Side-chain changes in a nanobody designed against BolA

The target was cell division protein BolA from unclassified Gammaproteobacteria: MQSLGTGDECTRVAMLQSPVFKGGGMDLAKLEIEMKDQLNADQVELALDGNRLSVLAVASCFSDLNRVKRQQKVYAFLNAFIADGTLHAVSIKALSPEELS

The starting binder was a nanobody of 122 residues: QVQLQESGGGSVQAGGSLTLSCAASGYTGVILQMGWFRQAPGKENEGVAAIDFVGDTTTYADSVKGRFTISRDNAKDTVYLRMNSLKPEDTAIYYCASFILNLEEDELYRYWGQGTQVTVSS

Folding the sequences together gives this model.
């Protein structure tokens, strides 16, 4: 999928999961790599506990986004897993590198 | 409290059509997605269709693609599931579901409706 965010540091090329409702489970390592690449992130950590996912994402592009926009940006990587019922709850911590210091 | 009110269920002959609706109210956050799940007797709950509230991207189970259409009413936090070419295998309780960001806790949670029965006779 061609990125729509020309000049958008948060999104280089959008490569969203195909929305197929199949019980294949989540590949956290693959998702981590995809999120890190697409966000140009310094850090992405995913933890899955049953149907609850915790996300830590650190990327410079979050500096220009308010709290809701940060949540929406990360949610976009997860929407298919939410739609198929894999995830029932998500906790997202989306920080700029400066907010870590 | 979050309320999801389903309507539109009922009985229909194979090949027929039904439209379900679901209205969300009582929430204090941002809806990110609404959709439908179904559970047939003796079977596991499965996702049927979903629509994102940002960008209106839709998602469908393979078993319903081409027959079901999800849509939403921008003015009323309401989603619709138009079900055409119904088959006996579509018989199930259909549950509305909403995925809502709770701004006070920075948590996204799924909420469920009470369910509405759809029965498709052969």
């Amino acid at each position: 999928m061609q990125s729509l965010g020309t000049g958008d540091e948060c999104t280089r090329v959008a490569m969203l999961q195909s929305p197929v409702f199949k019980g294949g489970g989540m590949d956290l390592a693959k998702l981590e790599i995809e999120m890190k690449d697409q966000l140009n992130a310094d850090q992405v950590e995913l933890a899955l506990d049953g149907n609850r996912l915790s996300v830590l994402a650190v990327a410079s592009c979050f500096s220009d986004l308010n709290r809701v926009k940060r949540q929406q940006k990360v949610y976009a990587f997860l929407n298919a897993f939410i739609a198929d019922g894999t995830l029932h709850a998500v906790s997202i911590k989306a920080l700029s590198p400066e907010e870590l210091s | 409290q979050v309320q999801l009110q389903e309507s539109g269920g009922g009985s229909v002959q194979a090949g027929g059509s039904l439209t379900l609706s679901c209205a969300a109210s009582g929430y204090t956050g941002v809806i990110l997605q609404m959709g439908w799940f179904r559970q047939a007797p003796g079977k596991e709950n499965e996702g049927v269709a979903a629509i994102d509230f940002v960008g209106d991207t839709t998602t469908y189970a393979d078993s319903v693609k081409g027959r079901f259409t999800i849509s939403r009413d921008n003015a009323k936090d309401t989603v619709y599931l138009r079900m055409n070419s119904l088959k006996p295998e579509d018989t199930a309780i259909y549950y509305c579901a909403s995925f809502i960001l709770n701004l006070e806790e920075d948590e996204l949670y799924r909420y469920w409706g009470q369910g509405t029965q759809v029965t498709v006779s052969s």

The site on BolA comprised a helical surface, including R67, Q71, Y75, I82 and A83, a strand from A89 to I92, and loop residues such as F21 and H88. Residues were numbered sequentially along each chain, without an antibody scheme. All structures and outcomes were computed, and none was measured.

The first step combined Q33→W in CDR1 with G55→L in CDR2. Q33 had hydrogen-bonded to target Y75 and the backbone of N79 and A83, and lay against I82 and A83; G55 had no steady contact. The predicted effect on affinity was beneficial, and both changes entered the working design. W33 rested on target A83 and L55 on N79. Added packing may have outweighed the lost hydrogen bonds, but neither change could be credited alone.

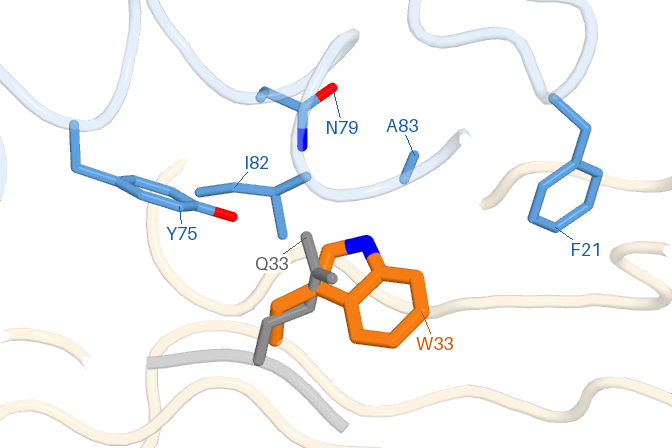
Q33→W beside target F21, Y75, N79, I82 and A83, with the old side chain gray, the new one orange and target residues blue. Here and below, any dashes link polar atoms that lie close in one sampled model; the text counts only contacts that most of the models share.

The second step paired D52→G with F99→L. Binder D52 had hydrogen-bonded to target Y75 and N79, while F99, in CDR3, touched I82, L87, H88 and V90. Carrying both changes, the binder was expected to attach far less firmly, and they were discarded. No reliable bound arrangement emerged, so the contacts could not show which loss mattered.

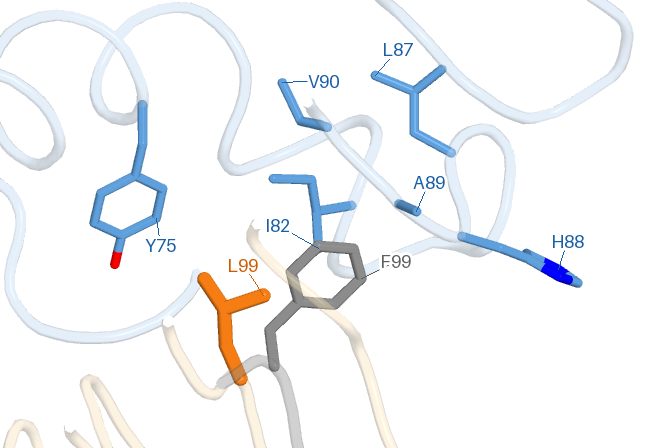
F99→L beside target Y75, I82, L87, H88 and V90.

A50→F enlarged a CDR2 residue that touched target F21. With it, the binder was predicted to grip far worse, and alanine stayed. The complex could not be modelled with confidence; possibly the ring had too little room.

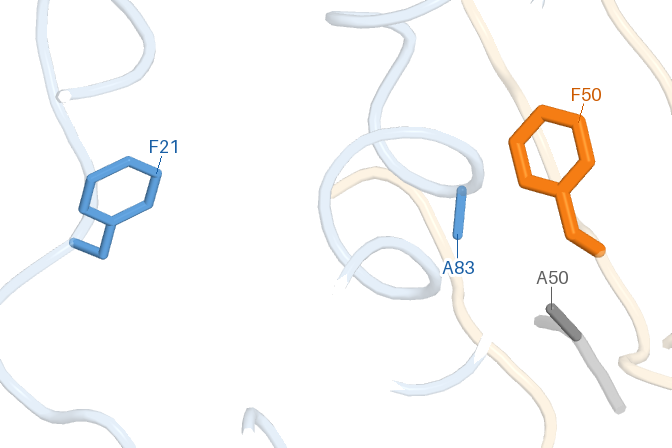
A50→F beside target F21 and A83.

L108→G removed a CDR3 side chain lying against target Y75 and I92, at a position whose backbone hydrogen-bonded to that of V90. The change seemed to hurt predicted binding greatly and was dropped. Glycine kept only the backbone bond, and binder D52 lost its hold on Y75, suggesting that leucine also supported neighbouring contacts.

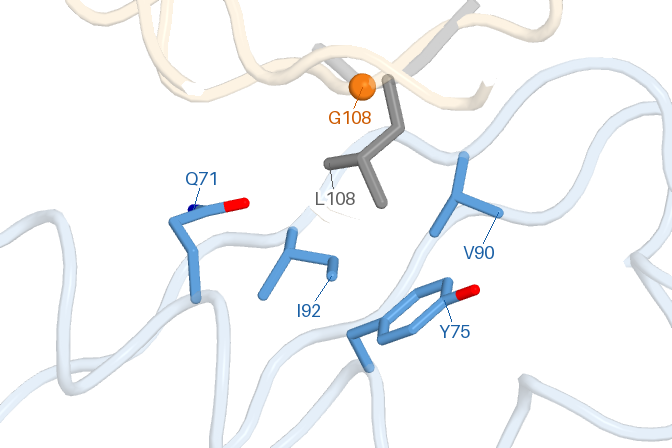
L108→G beside target Q71, Y75, V90 and I92.

L108→D placed a charge where the same leucine met target Y75 and I92. Set against the working design, this variant was a far weaker predicted binder and was rejected. Aspartate kept the backbone bond and touched and hydrogen-bonded to Y75, while binder D52 again lost that residue. The new bond probably could not repay the cost of a carboxylate on a hydrophobic surface.

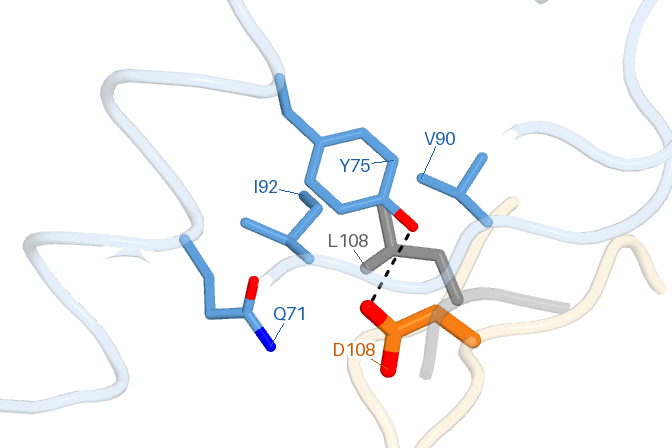
L108→D beside target Q71, Y75, V90 and I92.

T59→V exchanged a hydroxyl for a methyl group in CDR2, where threonine touched target P19, V20 and F21. The computed effect on affinity was detrimental, so threonine remained. Valine reached only V20 and F21, and binder L55 parted from target N79. A polar group may have suited this position better.

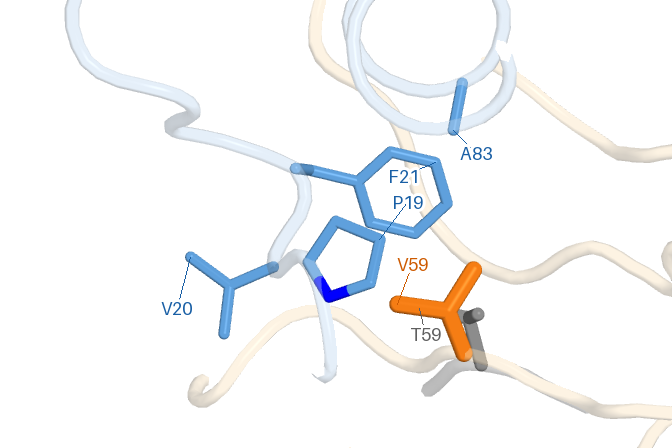
T59→V beside target P19, V20, F21 and A83.

T59→M put a longer side chain beside the same target stretch, P19 to F21. Carrying it, the binder was expected to attach less firmly, and it was set aside. Methionine traded target P19 for A83, while binder A50 lost F21 and L55 lost N79. Extra hydrophobic bulk apparently unsettled nearby packing.

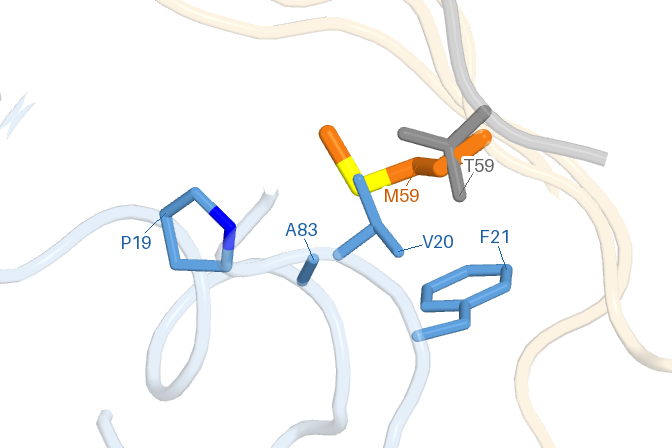
T59→M beside target P19, V20, F21 and A83.

R110→M altered a CDR3 arginine that hydrogen-bonded to the backbone of target I82 and L87, and met H88 through both packing and a backbone-to-backbone bond. With methionine, the binder was predicted to grip far better, and the change joined the working design. M110 kept both H88 contacts and lay against I82. Binder F37, A61 and F99 gained target G85, F21 and Y75, respectively, although A50 lost F21 and F99 lost H88. A neutral, flexible chain was probably cheaper to bury here than a charged one.

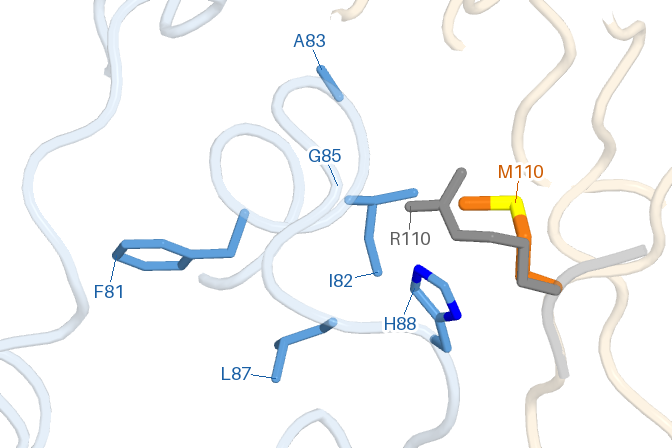
R110→M beside target I82, G85, L87 and H88.

L32→I moved the branch point of a CDR1 side chain resting on target Y75. This appeared to hurt predicted binding, and leucine was retained. Isoleucine still touched Y75, but binder L108 no longer did, and T59 and A61 lost target F21. Branching nearer the backbone may have shifted how the binder sat.

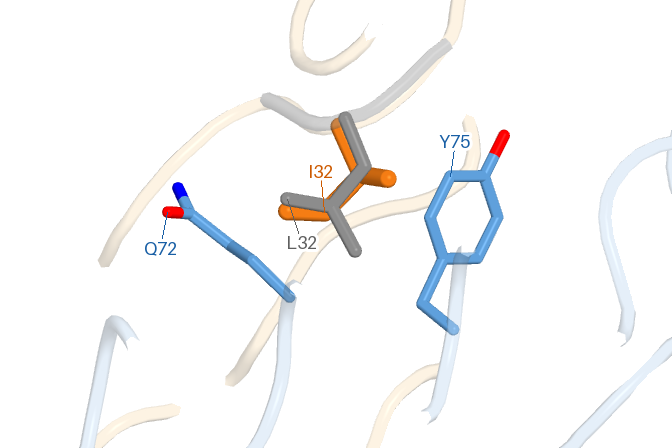
L32→I beside target Q72 and Y75.

L108→Q introduced an amide where leucine now contacted target Y75, V90 and I92. The variant was modelled as a far weaker binder than the working design and was abandoned. Only its backbone bond to V90 survived, and binder D52 lost Y75. Polarity thus seemed poorly tolerated even without a charge.

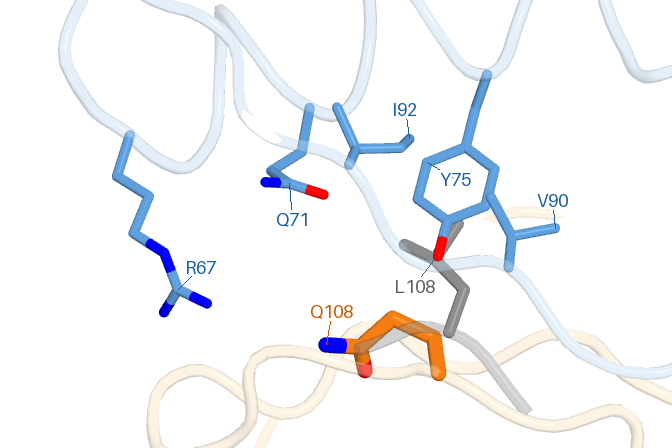
L108→Q beside target R67, Q71, Y75, V90 and I92.

Y109→K replaced the CDR3 ring that covered target A89. The expected effect on affinity was detrimental, and tyrosine stayed. Lysine only grazed H88 and A89, and binder E107 lost its contacts with target S91. A flexible chain presumably covered the strand less well than a flat ring.

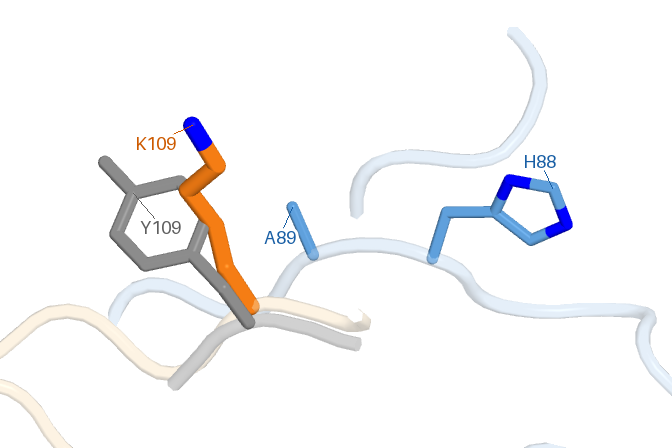
Y109→K beside target H88 and A89.

L101→V shortened a CDR3 residue that leaned on target Q71. Carrying valine, the binder was predicted to attach far less firmly, and the change was dropped. V101 scarcely reached V68 or Q71, and binder L103 lost V68. Despite contacts gained elsewhere, leucine's reach toward the helix seemed important.

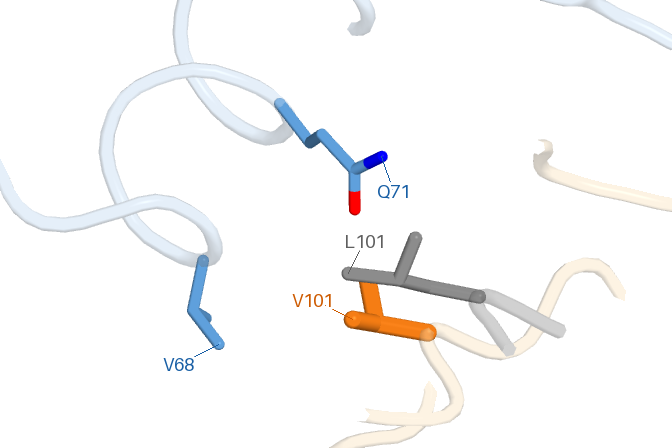
L101→V beside target V68 and Q71.

Y109→V substituted a small hydrophobic residue for the tyrosine on target A89. With it, the modelled grip was far worse, so tyrosine again remained. Valine made only marginal contact with H88 and A89, and packing on target F21 and V68 was lost elsewhere. Hydrophobicity alone apparently could not replace the ring.

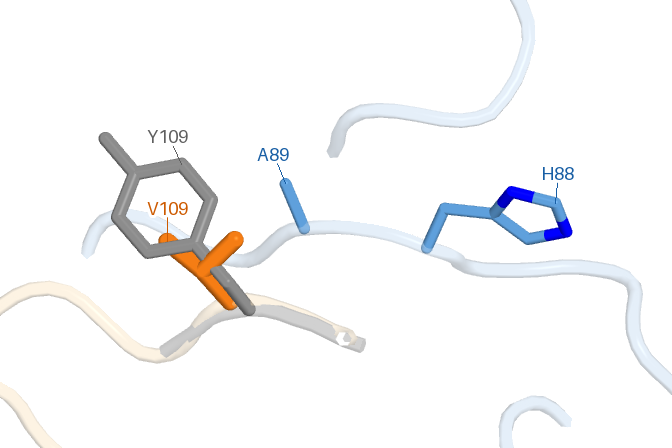
Y109→V beside target H88 and A89.

L108→M placed an unbranched, nonpolar chain where leucine touched target Y75, V90 and I92. It seemed to help predicted binding and was taken into the working design. Methionine preserved those contacts and the backbone bond, and also reached Q71. Unlike glycine, aspartate and glutamine, it probably satisfied the hydrophobic patch while extending across more of it.

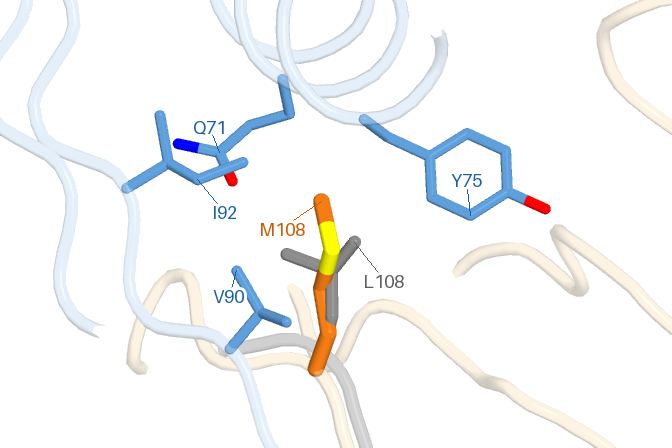
L108→M beside target Q71, Y75, V90 and I92.

D106→E lengthened a CDR3 residue that formed a salt bridge with target R67 and touched Q71. Against the working design, the variant was predicted to be a roughly equivalent binder and was not adopted. Glutamate kept the bridge but lost Q71, suggesting that charge mattered more than length.

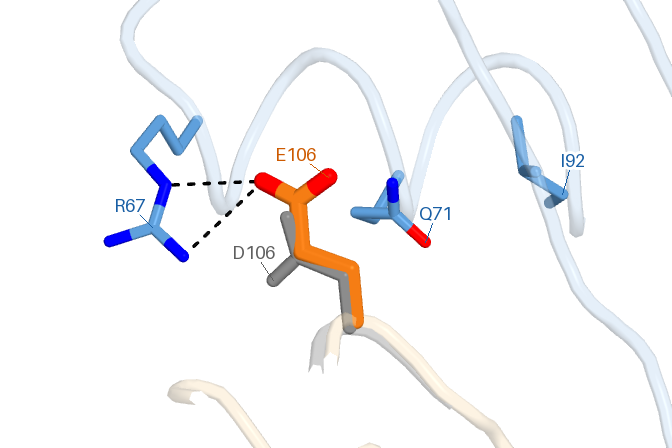
D106→E beside target R67, Q71 and I92.

Y109→E put an acid in place of the ring over target A89. Its computed effect on affinity was detrimental, and it was discarded. Glutamate merely brushed target R52, H88 and A89, forming no salt bridge. As with lysine and valine, lost ring packing was the likely cause.

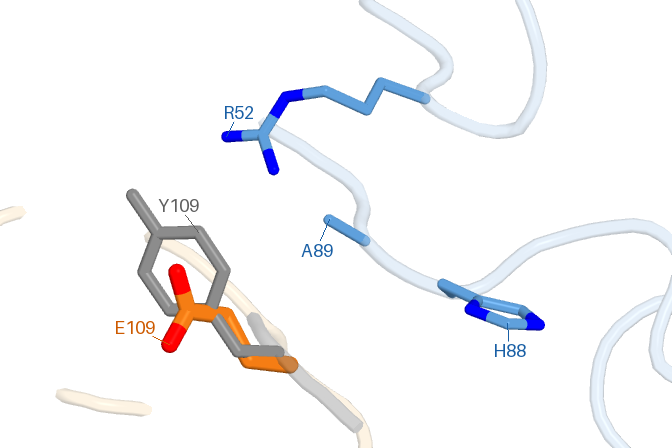
Y109→E beside target R52, H88 and A89.

The next step joined W33→I with E107→D. W33 had rested on target I82 and A83, whereas E107 only skimmed V90 and S91. Carrying the pair, the binder was expected to attach less firmly, and neither was kept. I33 retained only A83, D107 hydrogen-bonded to S91, and binder L55 lost target N79. Reduced packing may have outweighed the new bond, though the changes were not separated.

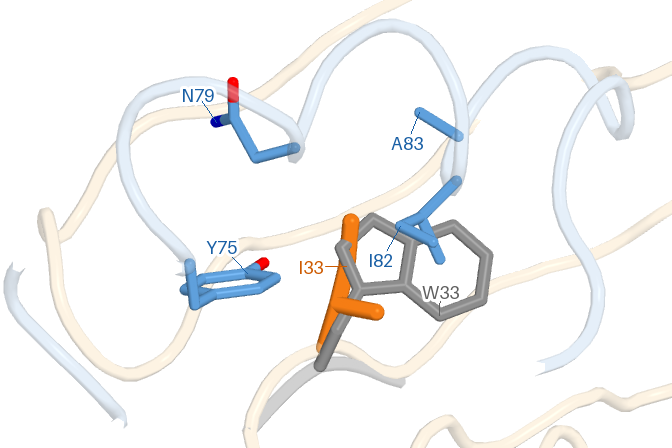
W33→I beside target Y75, N79, I82 and A83.

T59→R replaced a threonine that by then had only a glancing contact with target F21. With arginine, the predicted grip was about the same, and threonine stayed. R59 hydrogen-bonded to target N79 and lay against A80, gains perhaps offset by the cost of ordering a long side chain.

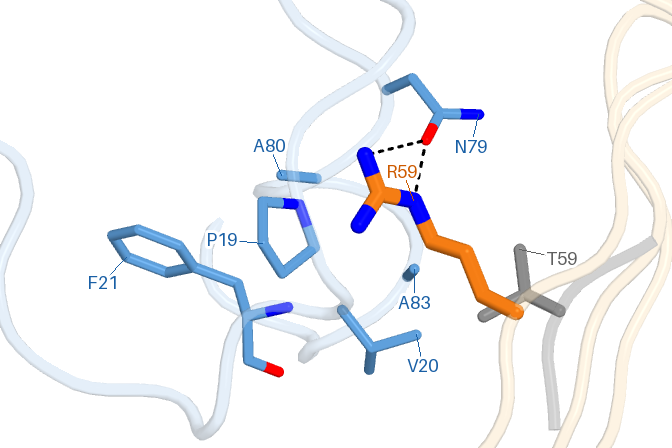
T59→R beside target F21, N79, A80 and A83.

The best design carried Q33→W, G55→L, L108→M and R110→M. Its interface was modelled with confidence, and it was predicted to bind far better than the starting nanobody.

Its sequence was: QVQLQESGGGSVQAGGSLTLSCAASGYTGVILWMGWFRQAPGKENEGVAAIDFVLDTTTYADSVKGRFTISRDNAKDTVYLRMNSLKPEDTAIYYCASFILNLEEDEMYMYWGQGTQVTVSS

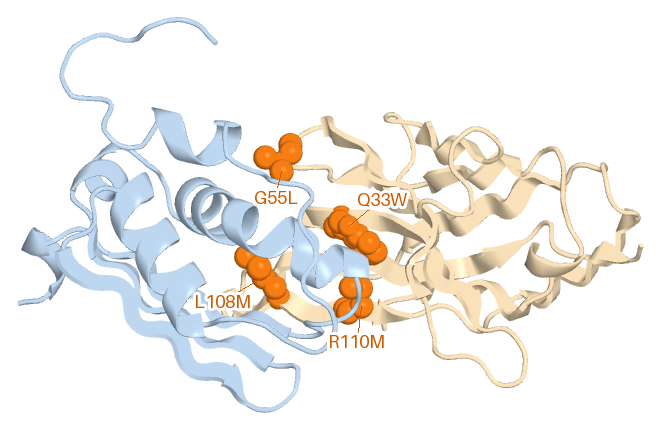
The whole final complex, with the target pale blue, the binder pale orange and side chains that differ from the start as orange spheres.

Overall, the predictions favored a CDR3 that paired its backbone with target H88 and V90 and laid nonpolar side chains between strand and helices. Methionine suited binder position 110 far better than arginine. Position 108 called for methionine or, less favorably, leucine against target Y75, V90 and I92. Leucine's reach was preferred at binder position 101 and tyrosine's ring at 109, while either acid served at 106, opposite target R67.

Outside CDR3, the favored binder had L32, a small A50 and a polar residue at 59. W33 with L55, and D52 with F99, were supported only by paired changes. The predictions argued against glycine or polar side chains at 108, an aromatic ring at 50, nonpolar replacements at 59, charged ones at 109, and β-branched ones at 32, 101 and 109.